# A minibinder for bacterial UDP-N-acetylglucosamine kinase

The target is a bacterial UDP-N-acetylglucosamine kinase: MPQLYLLGGPNGAGKTTSAYALLRSELSAIEFVNADIIAARLNPAHPESVAFRAGRMMLERLEQLILYGSDFIFESTLASRSFARLLLRCRERAYFVNLLYFWLDSPELAVSRVANRVRSGGHFVAPEDVRRRYDRSIANLRELYIPLADSWRVYDNSCETARKLAEGNRTDSITIYDQQGWQSLTGAEDV

The starting binder is: VSFIAFLGIYYDDDELEKIASKAGVTYEELFNSDDQPEVIEKVIKVLAKTLSEEQLEALRVFL

Every structure and outcome here is a computed prediction, and none has been measured in an experiment.

## Along the binder's helices

Is Leu16 to Pro, in the binder's second helix, an upgrade over the starting design?

Prediction: No, it is a large downgrade. Leu16 only grazes the target's Ser80, whereas Pro16 lies against the target's Phe52, with the binder docked in a different way. Proline lacks the backbone NH that a helix uses for hydrogen bonding, so it probably distorts this segment. The starting sequence remains the working design.

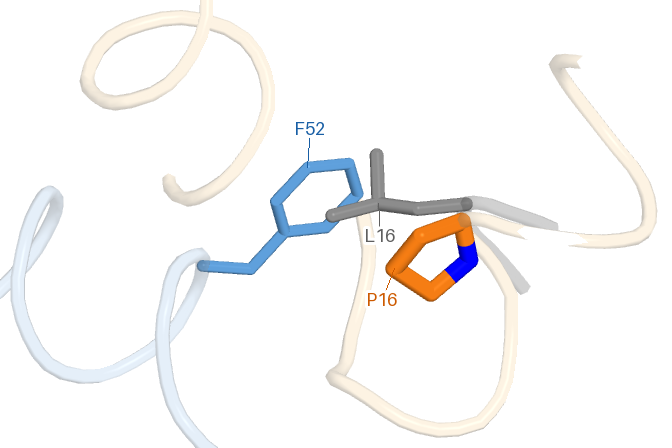
Leu16 to Pro near the target's Phe52, with the old binder laid onto the new pose, the old side chain in gray, the new one in orange and the target in blue. Here and below, any dashes link polar atoms that lie close in one sampled model; the text follows the consensus of the predictions, so the two can differ.

Is Ala58 to Gln, in the binder's fifth helix, a gain-of-affinity mutation?

Prediction: Yes, affinity improves. Alanine touches only the target's Phe52. Glutamine keeps that contact, reaches the target's Arg53 and hydrogen bonds to its Arg56, which also gains a contact with the binder's Phe62. A longer side chain with a polar tip seems to suit this mix of aromatic and charged neighbors. Gln58 enters the working design.

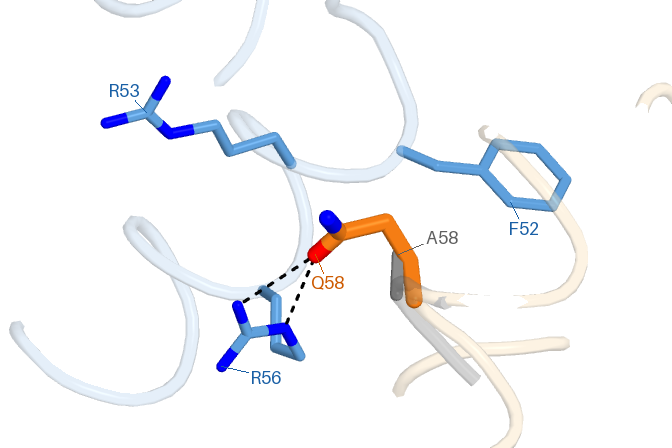
Ala58 to Gln, with the target's Phe52, Arg53 and Arg56.

Should Phe31 to Tyr, in the binder's third helix, be considered a gain-of-binding variant?

Prediction: No, the effect on binding is about neutral. Either residue rests against the target's Arg85 and hydrogen bonds to it through the binder's backbone. The added hydroxyl finds no new partner on the target, and the working design stays as it is.

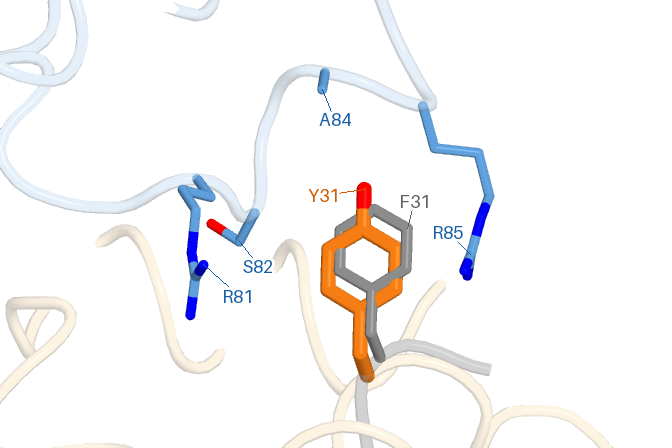
Phe31 to Tyr, with the target's Arg81, Ser82, Ala84 and Arg85.

Is Phe31 to Tyr tolerated without loss of affinity when paired with Leu56 to Val, in the binder's fifth helix?

Prediction: Yes, and affinity even improves. Tyr31 meets the target's Arg85 just as phenylalanine does, and binder position 56 has no lasting contact with the target as either leucine or valine. Since Tyr31 alone is neutral, the gain points to Val56, by itself or in combination with the tyrosine, but the contacts do not explain it. Both mutations are carried forward.

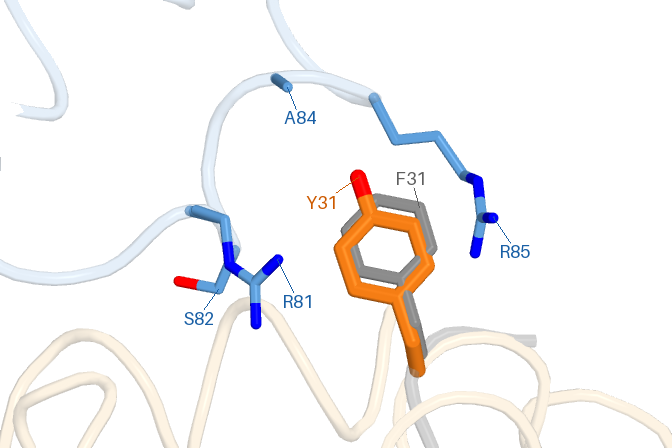
Phe31 to Tyr in the paired variant, with the target's Arg81, Ser82, Ala84 and Arg85.

## Facing the target's Arg132, Arg133 and Arg56

Does Asp12 to Leu, in the loop between the binder's first two helices, weaken binding?

Prediction: Yes, it does, and severely. Asp12 nestles against the target's Ala79, Arg132 and Arg133 and forms salt bridges with the arginines. Leucine touches the same residues but carries no charge, which suggests that filling the space is not enough here. The working design keeps Asp12.

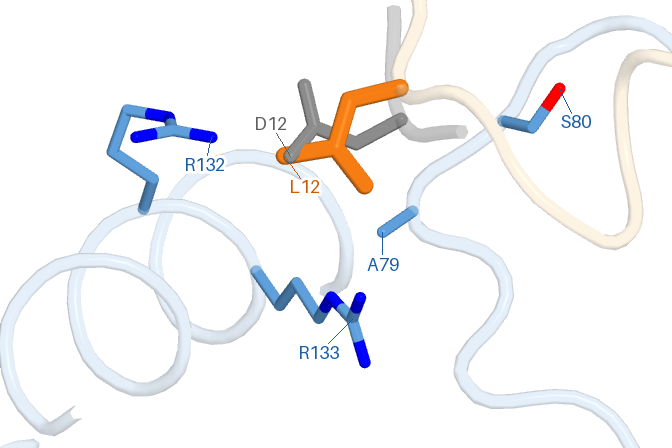
Asp12 to Leu, with the target's Ala79, Ser80, Arg132 and Arg133.

Does Val61 to Gln, in its fifth helix, make the binder less effective at binding the target?

Prediction: No, it is about equally effective. Both side chains lean on the target's Arg56, and the new amide makes no hydrogen bond to it. The binder's Gln58 also settles against that arginine, without evident benefit. Val61 stays.

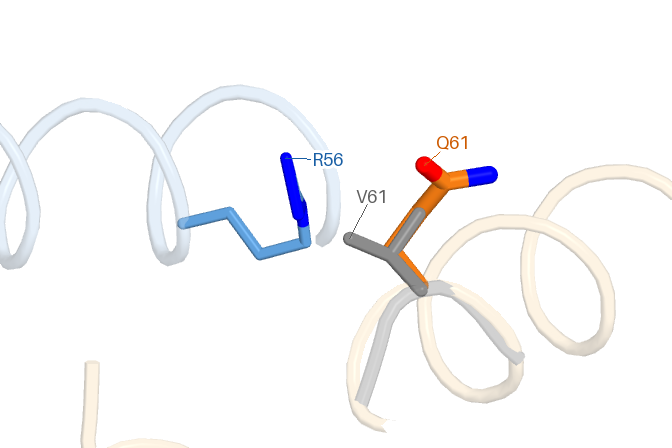
Val61 to Gln, beside the target's Arg56.

Is Asp12 to Trp, together with Phe62 to Gln in the binder's fifth helix, an upgrade over the working design?

Prediction: No, it is a steep downgrade. Tryptophan touches the target's Ala79, Arg132 and Arg133 and extends to Arg136, but the aspartate's salt bridges are gone. Gln62 stays against the target's Arg56 and adds a hydrogen bond. Elsewhere, the binder's Val1 and Asp14 lose touch with the target's Glu60 and Arg132, respectively. Missing charge at position 12 would explain both this result and the leucine one, although Gln62 may share the blame. Neither mutation is kept.

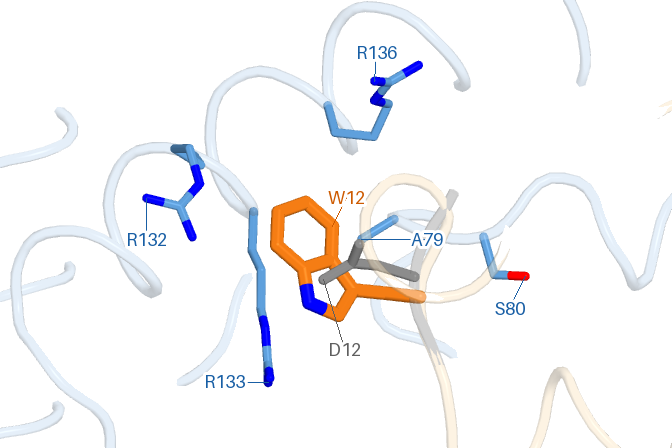
Asp12 to Trp, with the target's Ala79, Ser80, Arg132, Arg133 and Arg136.

## The target's Leu59 patch and its arginines

Is Phe6 to Thr, in the binder's first helix, a gain-of-affinity mutation?

Prediction: Yes, affinity improves. Phe6 lies across the target's Phe52, Gly55, Arg56 and Leu59, while threonine only brushes that surface. Other binder residues make new contacts there: Val1 with Arg56, Tyr10 with Gly55 and Tyr11 with Phe52. In exchange, the binder's Ile4 and Ile9 leave the target's Ser82 and Met58, and Gln58 gives up its hydrogen bond to the target's Arg56. One reading is that the bulky ring keeps its neighbors from seating well. Thr6 joins the working design.

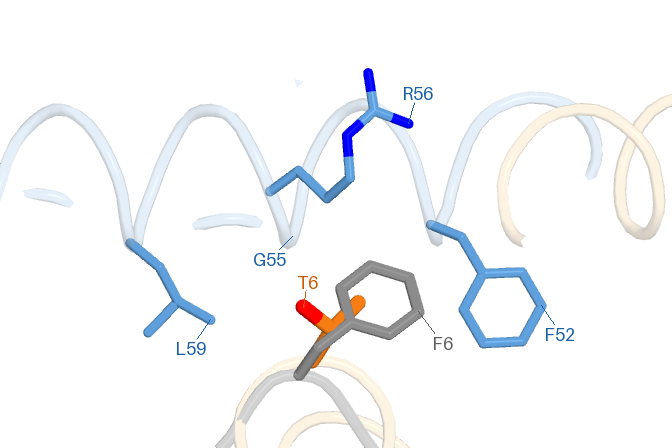
Phe6 to Thr, with the target's Phe52, Gly55, Arg56 and Leu59.

Should Val1 to Phe at the binder's N-terminus, combined with Glu15 to Lys in its second helix, be considered a gain-of-binding variant?

Prediction: No, it loses a great deal of binding. Val1 sits against the target's Arg56, Leu59 and Glu60, with a backbone hydrogen bond to Glu63, whereas Phe1 finds no stable hold. Glu15, though close to the target's like-charged Asp129, forms salt bridges with its Arg132 and Arg133. Lysine removes these and puts a positive charge beside Arg132. Either mutation could be responsible, and both are left behind.

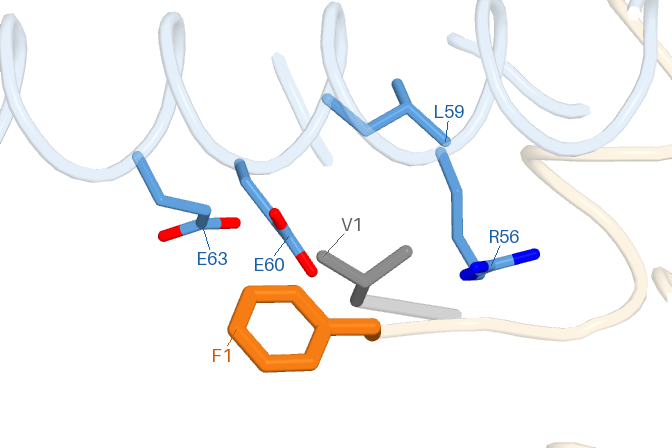
Val1 to Phe, with the target's Arg56, Leu59, Glu60 and Glu63.

Is Val61 to Asp, in the binder's fifth helix, tolerated without loss of affinity?

Prediction: Yes, it is tolerated, with affinity about unchanged. Valine's packing against the target's Arg56 gives way to a hydrogen bond from the binder's backbone, and no salt bridge forms despite the opposite charges. With glutamine also neutral here, the position appears undemanding. The working design retains Val61.

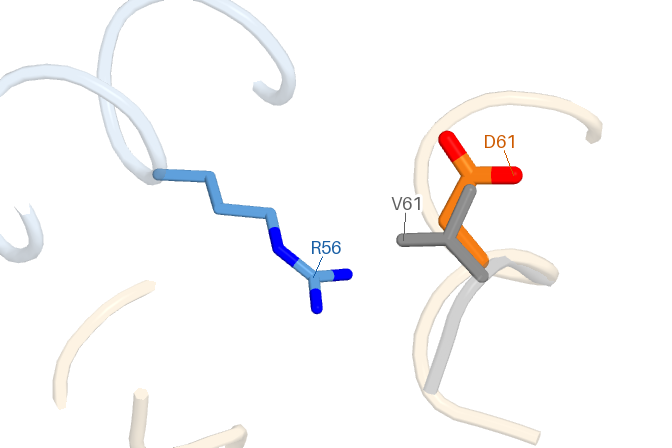
Val61 to Asp, beside the target's Arg56.

Does Ala5 to Glu, in the binder's first helix, weaken binding?

Prediction: No, binding looks unaffected. Glutamate keeps alanine's contact with the target's Leu59 and adds a hydrogen bond to the backbone of its Leu86 and a salt bridge with its Arg89. The binder's Asp34 also pairs with the target's Arg85. The cost of taking these charges out of water may cancel what they earn. Ala5 stays.

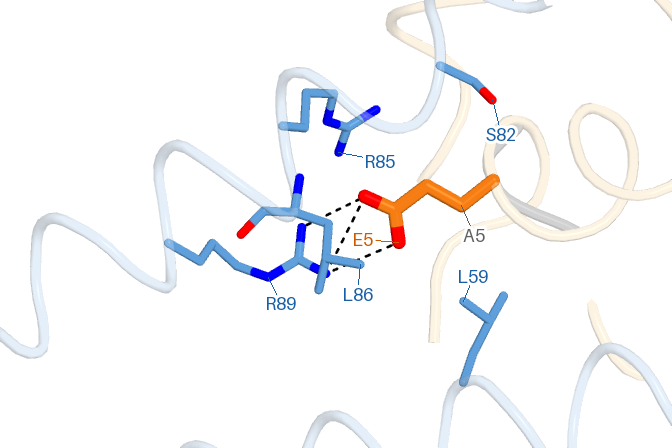
Ala5 to Glu, with the target's Leu59, Ser82, Arg85, Leu86 and Arg89.

Does Glu15 to Asn, in its second helix, make the binder less effective at binding?

Prediction: No, it is about as effective as before. Hydrogen bonds replace the salt bridges with the target's Arg132 and Arg133, and the binder no longer holds this negative charge near the target's Asp129. The loss and the relief plausibly balance, so a neutral polar residue can serve here. Glu15 remains in the working design.

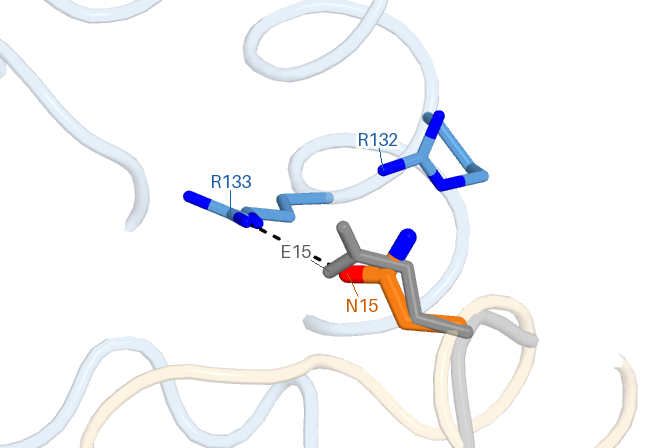
Glu15 to Asn, with the target's Arg132 and Arg133.

## Around the target's Ser49, Phe52 and Leu59

Is Gln58 to Met, in the binder's fifth helix, an upgrade over the working design?

Prediction: No, it is a downgrade. In the current working design, Gln58 lies against the target's Val50, Phe52 and Arg53 and hydrogen bonds to the backbone of Ser49, Phe52 and Arg53. Methionine preserves the packing, and its own backbone bonds to the target's Arg56, but it cannot reproduce the amide's hydrogen bonds. The binder's Glu54 and Gln55 also come away from the target's Ser49. Glutamine's advantage over both alanine and methionine suggests that the polar tip matters, and it stays.

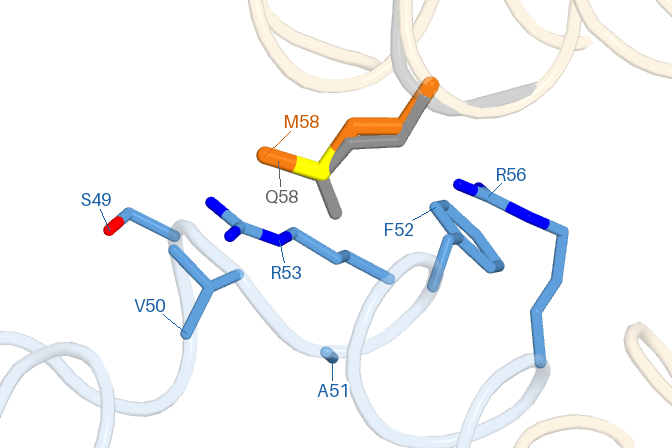
Gln58 to Met, with the target's Ser49, Val50, Ala51, Phe52, Arg53 and Arg56.

Is Gln55 to Ser, a turn earlier in the same helix, a gain-of-affinity mutation?

Prediction: No, affinity is essentially unchanged. Gln55 hydrogen bonds to the backbone of the target's Glu48 and touches its Ser49 and Phe52. Serine retains only the Phe52 contact, so the others seem dispensable. The working design keeps Gln55.

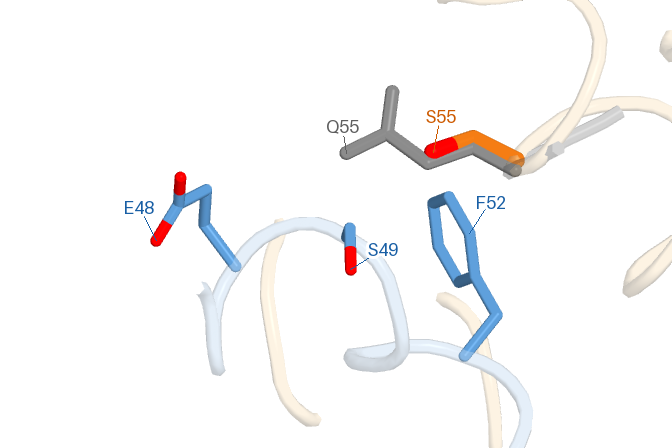
Gln55 to Ser, with the target's Glu48, Ser49 and Phe52.

Should Ala5 to Met in the binder's first helix, with Thr50 to Val in its fourth, be considered a gain-of-binding variant?

Prediction: No, binding is about the same. Methionine keeps the contact with the target's Leu59 and reaches its Ser82 and Leu86, while binder position 50 has no persistent target contact in either form. The binder's Ile4 and Asp34 engage the target's Arg85, and Ile9 meets the target's Met58, but Tyr10 no longer lies snugly on the target's Gly55. The broader contact brings no net predicted gain, and neither mutation is adopted.

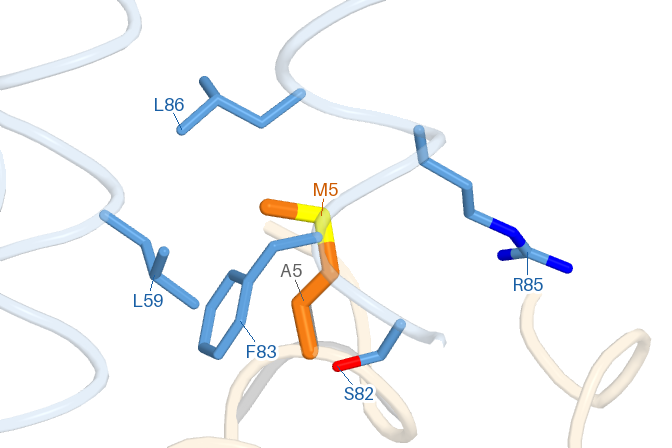
Ala5 to Met, with the target's Leu59, Ser82, Phe83, Arg85 and Leu86.

## The interface as a whole

The best design carries Phe6 to Thr, Phe31 to Tyr, Leu56 to Val and Ala58 to Gln. It is predicted to bind far better than the start, with a confidently modelled interface.

Its sequence is: VSFIATLGIYYDDDELEKIASKAGVTYEELYNSDDQPEVIEKVIKVLAKTLSEEQVEQLRVFL

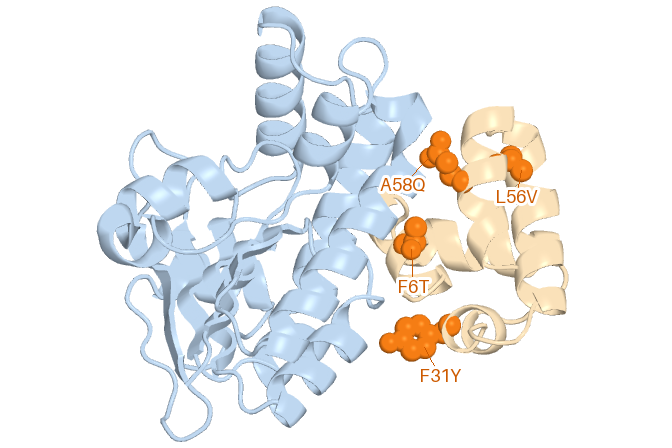
The final complex, with the target in pale blue, the binder in pale orange and the side chains that differ from the start as orange spheres.

So what does this target want from a binder? At its Arg132, Arg133 and Arg136, the predictions favor an acidic stretch, supplied by binder residues 12 to 15. Aspartate at 12 fares far better than the hydrophobic replacements tried, while 15 accepts either glutamate or asparagine. The binder's Tyr31 and Asn32 hold the target's Arg85, and either phenylalanine or tyrosine serves at 31.

Along the target's helix bearing Phe52 and Leu59, the predictions favor a nonpolar and aromatic cover, including the binder's Val1, Ile9, Tyr10, Tyr11, Leu51, Leu59 and Phe62. Within it, they prefer a small threonine to phenylalanine at 6, and a glutamine at 58 that can hydrogen bond to the target's backbone. Binder positions 5, 55 and 61 accept the alternatives tried.

The predictions argue against proline in the binder's second helix, a hydrophobic residue at 12, losing the amide at 58, and combining a bulky residue at 1 with a positive charge at 15.